How does a helix grip a surface where greasy side chains lie among acids, hydroxyls and exposed backbone? Covering the nonpolar groups is favorable, but any polar group buried along with them gives up water and needs a new partner. That is the problem posed by this patch of strands and loops on TOL_0268, a UPF0301 protein from Gammaproteobacteria.

The target sequence: MKEIKSLRNHLLIAMPQLEDTWFAGTVTYMCEHNQDGAMGVVLNRPLDLDFAEVCDQLEIPRLPSVNAEILCGGPVSQENGFILHREQGNWESTLNVTEQAHLTSSKDILEAIATGAGPRHYLLGLGYAGWSAQQLDKELRENSWITLEATPELIFETDIHDLYNIALSTLGISAEFLSSDAGHA

The starting design, a 71-residue helical minibinder: GLLERLLVTTDELRGMNITDNHRRRLNENERILRDFMAQGGRTDAETAEVHLDVLYELFFIRAEIERAAAQ

This is the structural model for those sequences.
């Protein structure tokens, strides 16, 4: 029996051939990858949304001192909020990706964050990136993505505006080399 | 095809040692899939969206089942 290498806990770094797609310039954290498909959240695409307004719309009480940047995790299902967090907790709906990376989609963690009682290290966003069965595998064969095993430092301690370049440099790759392969003008 | 594969996975998870909460969510996934598959005039984009939404839920349910089994 052949085991397919899962990209669970890997970053997908978009190659230039994705330039005309939603995923141009993105770094996606893969939360699951199996025979049925894959799911991840984009880490470096901020939404222009006020955390206070989102909490108000969701009817979540918030301390005025609590704020958070809101990410667009992907093009699918904006009603599905996510919190990617480092510290393990006891939340209603959590996918434990690793011992230091957890994806929670239940409202209880957001209520905790809004009152200062949530995890210390987290990313908050709306929507997700998804791949049907074998779709990611095909895209990898087509060289649409560079992959990098993630660390908690890359996920939680890297400025989102620098993440694309830092992920590439971790692999010894410069972004200039990628863009210079576009060919002729 | 793709939607039928998710019905198989849903049935597999339903056969595991699951809570009433898991059973209700798996039954709802099946209902969503079957209602969508019964529609006429479906586009590839609509099919992909339903597939991904159900798959997303199945990923969480499976993780929850596995976490409970490890305890």
């Amino acid at each position: 029996m052949k085991e397919i290498k899962s990209l669970r806990n890997h970053l997908l770094i978009a190659m230039p051939q994705l330039e005309d797609t939603w995923f141009a310039g993105t770094v996606t954290y893969m939360c699951e990858h199996n025979q049925d498909g894959a799911m991840g959240v984009v880490l470096n695409r901020p939404l222009d949304l006020d955390f206070a307004e989102v909490c108000d719309q969701l009817e979540i009480p918030r301390l005025p001192s609590v704020n958070a940047e809101i990410l667009c995790g992907g093009p699918v299902s904006q009603e599905n909020g996510f919190i990617l967090h480092r510290e393990q907790g006891n939340w209603e709906s959590t996918l434990n990706v690793t011992e230091q990376a957890h994806l929670t989609s239940s409202k209880d963690i957001l209520e905790a964050i809004a009152t200062g009682a949530g995890p210390r290290h987290y990313l908050l966003g709306l929507g997700y990136a998804g791949w049907s069965a074998q779709q990611l595998d095909k895209e990898l064969r087509e060289n649409s993505w560079i992959t990098l095993e993630a660390t908690p430092e890359l996920i939680f301690e890297t400025d989102i505006h620098d993440l694309y370049n830092i992920a590439l440099s971790t692999l010894g790759i410069s972004a200039e080399f990628l863009s210079s392969d576009a060919g002729h003008a | 095809g793709l939607l039928e594969r998710l019905l198989v996975t849903t049935d597999e998870l339903r056969g595991m040692n699951i809570t009433d909460n898991h059973r209700r969510r798996l039954n709802e996934n099946e209902r969503i899939l079957r209602d969508f598959m019964a529609q006429g005039g479906r586009t590839d984009a609509e099919t992909a969206e339903v597939h991904l939404d159900v798959l997303y839920e199945l990923f969480f349910i499976r993780a929850e089942i596995e976490r409970a089994a490890a305890q």

All structures and outcomes here are computed rather than measured, with a model's score for the interface standing in for binding. At the start, the binder's third helix supplies most of the contact, while its first helix meets target Asp36. Each step mutates the working design, the best variant so far, and is compared with it.

Step 1 pairs F60Y with E64L, and the result is far inferior by the score. Binder Phe60 had rested on a patch including target Leu95 and Leu103, while Glu64 hydrogen-bonded to target Ser93. The variant cannot be placed reliably, so a buried hydroxyl and a lost bond are both only possible explanations.

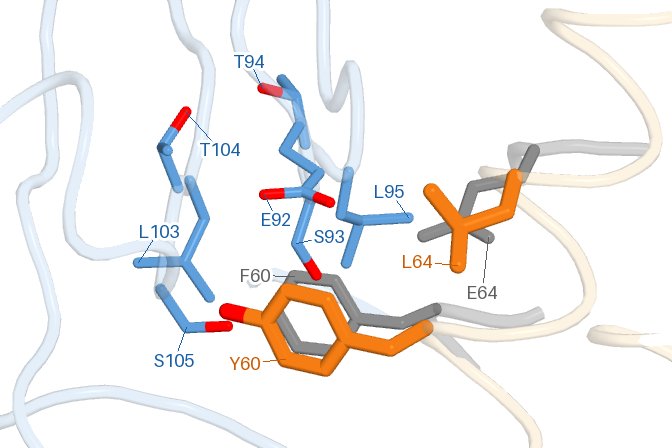
F60Y and E64L near target Ser93, Leu95 and Leu103, with old side chains gray, new ones orange and target residues blue. In every panel, a dashed line is a polar contact in that particular model; the discussion ignores those that don't recur across predictions.

Step 2, F59Y, leaves the score about level. The ring still lies against target Glu32, Asn34, Ala38 and Met39, and it adds hydrogen bonds to Asn34 and the backbone of Gly37 and Ala38. These may merely repay the cost of stripping water from the hydroxyl. Phe59 stays.

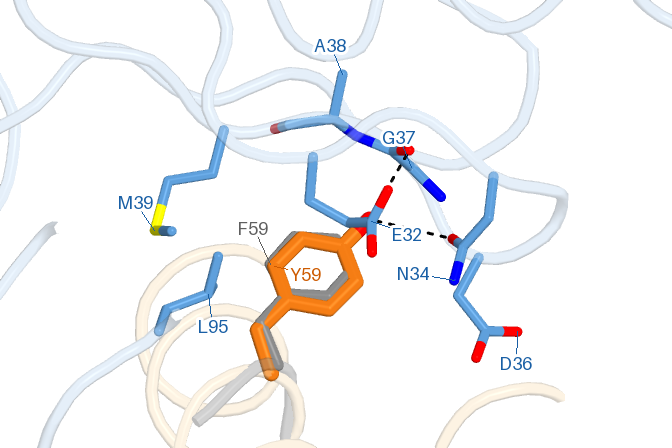
F59Y beside target Asn34, Gly37, Ala38 and Met39.

Step 3 combines L6V, Y56H and E64V, and scores as far inferior. Previously, Leu6 touched target Asp36, Tyr56 covered target Met39 and Tyr128, and Glu64 bonded to target Ser93. With no trustworthy structure for the variant, the blame cannot be divided.

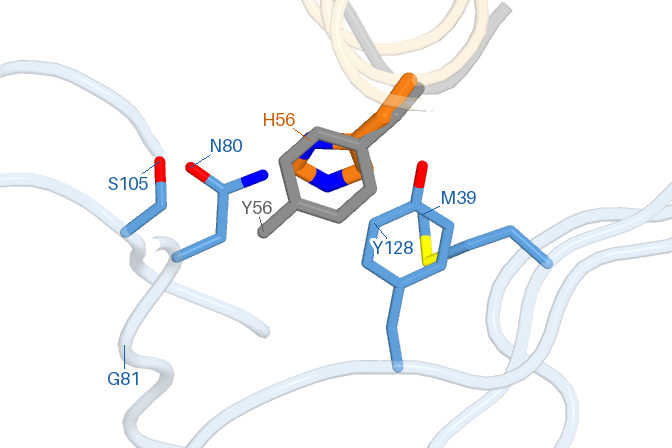
Y56H laid onto the earlier pose, near target Met39 and Tyr128.

Step 4 makes H51N, which is superior by the score and enters the working design. Where histidine leaned on target Ser132, the smaller asparagine forms a hydrogen bond, a plausible fit for a loop hydroxyl. The effect could also be indirect: binder Phe60 gains contact with target Met39, although Arg5 loses its salt bridge to target Asp36 and Asp53 loses a hydrogen bond to target Tyr128.

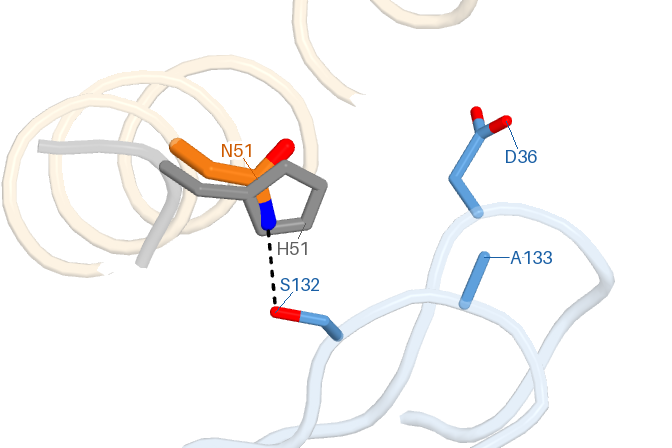
H51N beside target Ser132 and Ala133.

In step 5, N51H, F60M and R67K together prove far inferior. Position 51 gives up its new bond, and Lys67, like the arginine, only grazes the target. Met60 keeps target Ser93 through Leu95 but loses Met39, Leu103 and Ser105. A flexible chain probably fills this patch less well than a flat ring, though the mutation is not tested alone.

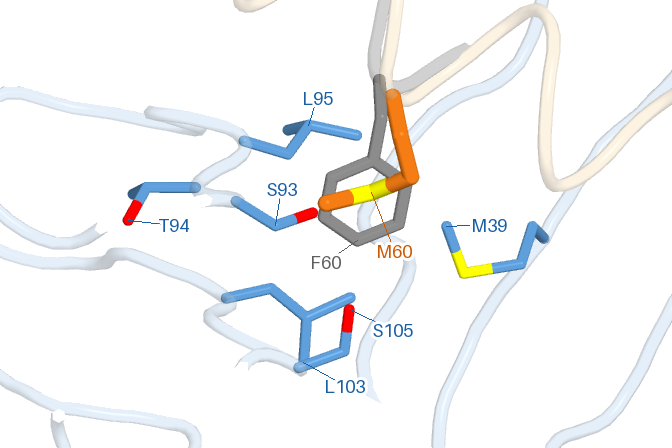
F60M among target Met39, Leu95, Leu103 and Ser105.

Step 6 brings R62P, E64M and R67V, and the score marks the variant as far inferior. The replaced residues only brushed the target, so their contacts explain little, and no dependable pose emerges. Proline lacks the backbone NH that a helix needs and may distort the third helix.

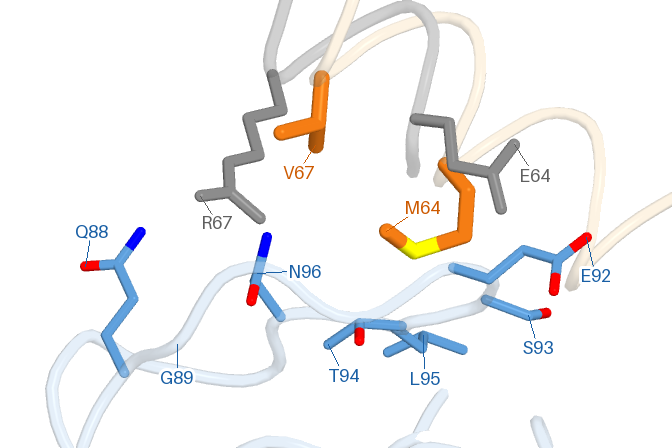
E64M and R67V laid onto the earlier pose, near target Gly89, Ser93 and Asn96.

Step 7, R25T with A63Y, is also far inferior by the score. Arg25, on the binder's second helix, had no steady partner on the target, whereas Ala63 sat against target Leu95. The variant's placement is uncertain, but tyrosine may be too large for a space that suits a methyl group.

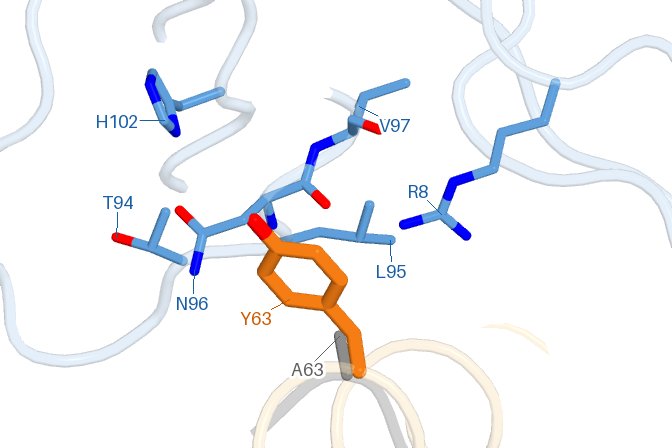
A63Y laid onto the earlier pose, near target Thr94, Leu95 and Asn96.

Step 8 introduces L2P, N51H and L52A, giving a superior score, and all three carry forward. Pro2 touches target Ser132 as leucine did, and His51 trades the hydrogen bond to that serine for packing. Leu52 had lain against target Gly130 and Trp131; Ala52 instead meets target Val76 and Tyr128, keeping its backbone bond to the latter.

Elsewhere, binder Glu49 now reaches target Val76 and the backbone of Ser77, and binder Arg5 bonds to the backbone of target Gln35. A smaller residue at 52 may let the helix settle toward the Val76 loop, but the gain belongs to the set.

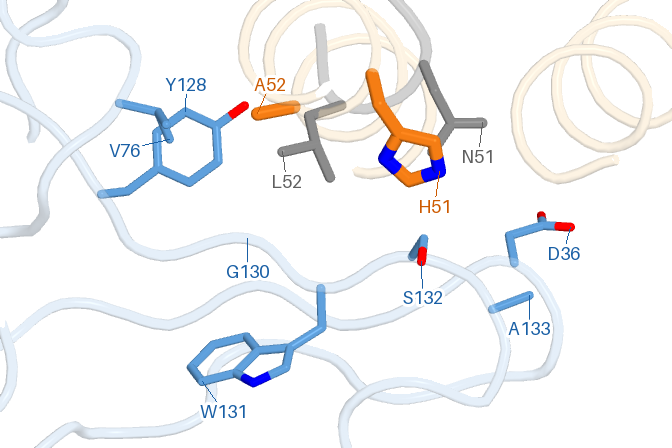
L52A and N51H near target Val76, Tyr128, Trp131 and Ser132.

Step 9 tries R5V, A52G and F59H, with a far inferior result. Val5 touches target Ala133 but abandons arginine's hold on Gln35 and Asp36. Gly52 has no side chain to offer target Val76 and Tyr128, and glycine tends to loosen helices. His59 keeps target Glu32 and Met39 but loses Asn34 and Ala38. Any of these losses could matter.

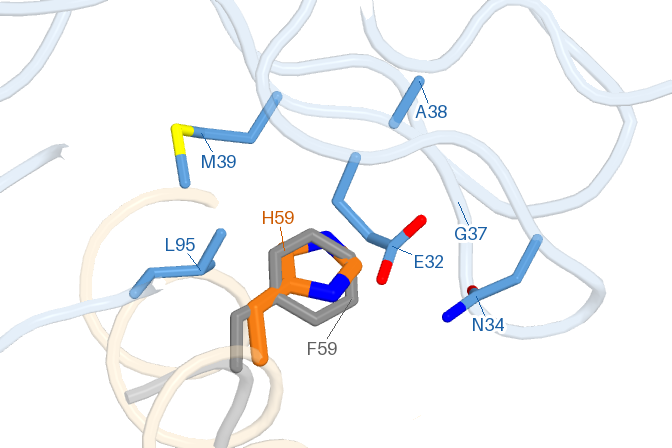
F59H beside target Glu32, Asn34, Ala38 and Met39.

For step 10, R62F and A63I, the score is again far inferior. Arg62 only skimmed target Asp36, so crowding where Ala63 met target Leu95 seems the likelier cause, though there is no reliable pose to confirm it.

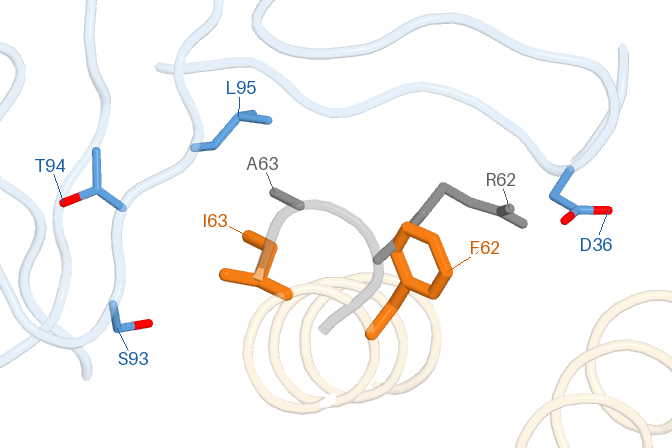
A63I and R62F near target Asp36 and Leu95.

Step 11 couples L6A with A63L and comes out far inferior too. One mutation shortens the side chain that rested on target Asp36, and the other adds bulk facing target Leu95. The model finds no convincing arrangement, and either change could be responsible.

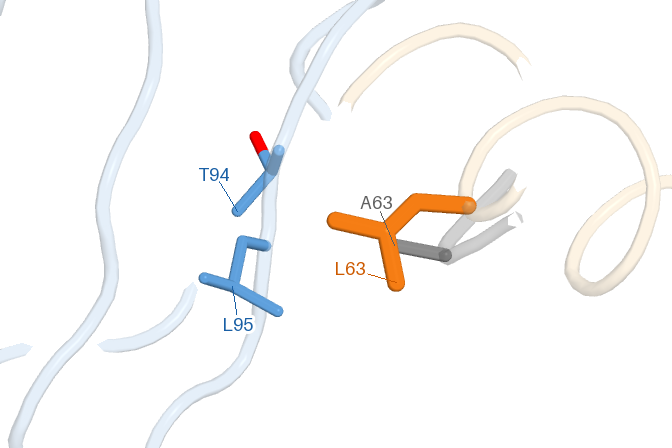
A63L beside target Thr94 and Leu95.

Step 12, Y56L with R67N, is superior by the score, and both join the working design. Leu56 retains tyrosine's contact with target Met39 and Tyr128 while letting go of Ser105, which suggests that a compact hydrophobic group is enough here. Asn67 keeps arginine's bond to the backbone of target Thr94 and adds one to Asn96. Amides pair well because each can both donate and accept hydrogen bonds, but either mutation could account for the gain.

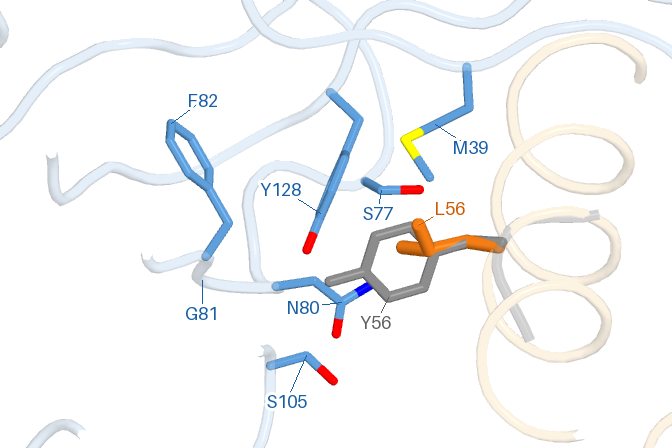
Y56L among target Met39, Ser105 and Tyr128.

Step 13 makes R5N alone, and the score is inferior. Arginine lay along target Gln35 and Asp36 and bonded to the Gln35 backbone, while asparagine scarcely reaches Asp36. Polarity without length or positive charge appears insufficient for this acidic loop.

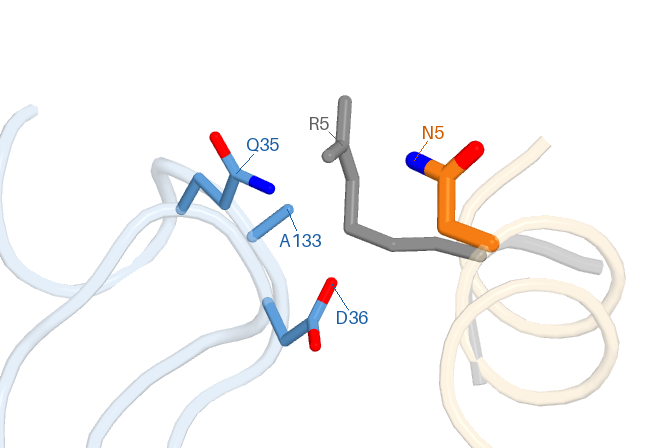
R5N near target Gln35, Asp36 and Ala133.

Step 14 is A63I by itself, far inferior by the score. Alanine's contact with target Leu95 gives way to a complex the model cannot settle on. This mutation is thus enough to do the damage, and the earlier tyrosine and leucine variants fit the same inference: there is little room at 63.

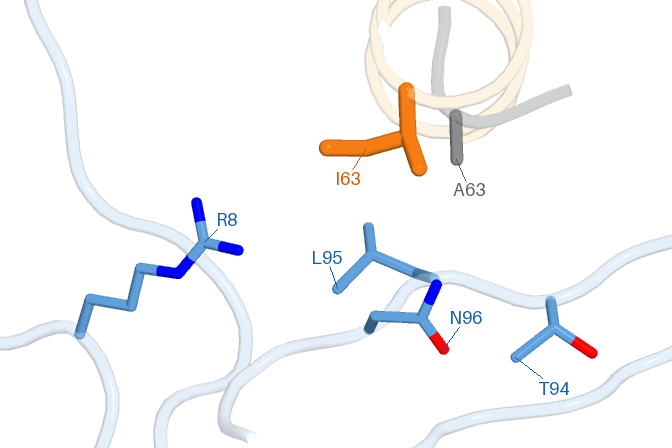
A63I beside target Thr94, Leu95 and Asn96.

With P2V in step 15, the score is essentially unchanged. Valine touches target Ser132 just as proline and leucine did, so this end of the first helix seems tolerant. The working design keeps Pro2.

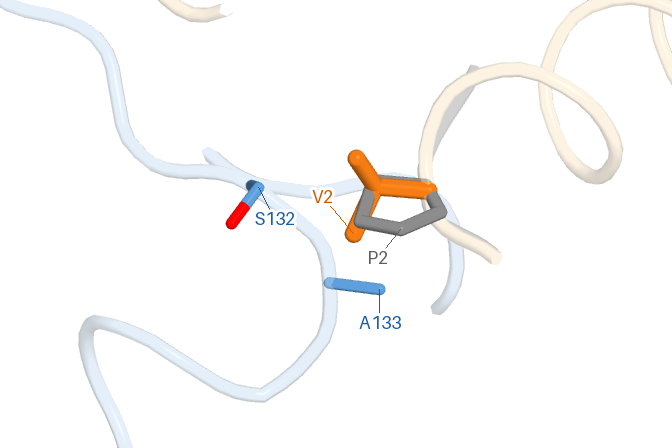
P2V beside target Ser132 and Ala133.

Step 16 combines A48D, L56Y and F60V for a far inferior score. Position 48 only brushes target Val76, before and after. Tyr56 reaches target Leu103 and bonds to Ser105, but Val60 loses phenylalanine's broad footprint and hardly meets target Thr94 and Leu95. Since earlier working designs tolerated Tyr56, the missing ring at 60 is the leading suspect.

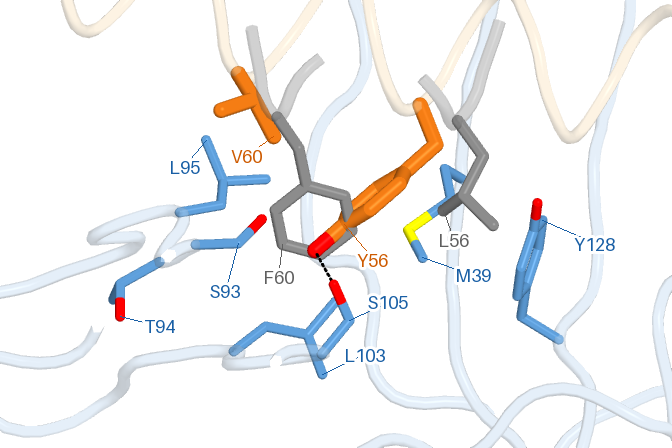
L56Y and F60V near target Met39, Leu95, Leu103 and Ser105.

The best design overall is the one from step 12, far superior to the start by the score. It carries L2P, L52A, Y56L and R67N, with position 51 back at its original histidine.

Its sequence: GPLERLLVTTDELRGMNITDNHRRRLNENERILRDFMAQGGRTDAETAEVHADVLLELFFIRAEIENAAAQ

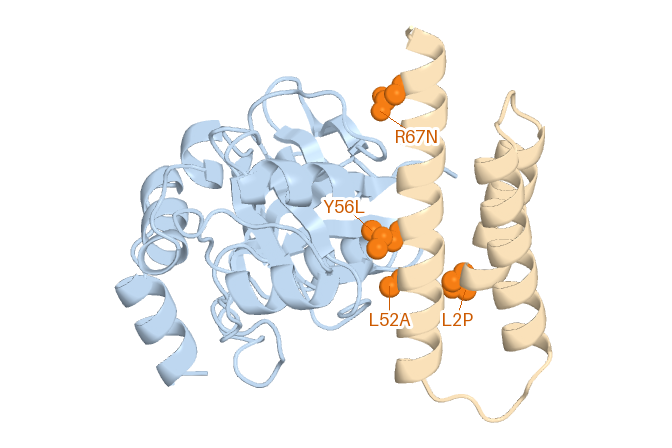
The final complex, with the target pale blue, the binder pale orange and side chains that differ from the start as orange spheres.

The predictions favor a third helix with a carefully sized nonpolar face: phenylalanine at 60 for target Leu95 and Leu103, phenylalanine or tyrosine at 59 for target Ala38 and Met39, and alanine at 63 against target Leu95. Alanine at 52 by target Val76 and leucine at 56 by target Tyr128 also suit the site, though each arrived with other mutations. At the polar rim, the favored design uses a long Arg5 for target Gln35 and Asp36, and Asn67 for target Thr94 and Asn96. Binder positions 2 and 51 appear more forgiving. For predicted binding, avoid bulk at 63 and a short side chain at 5, and be wary of replacing Phe60 or putting proline or glycine in the third helix.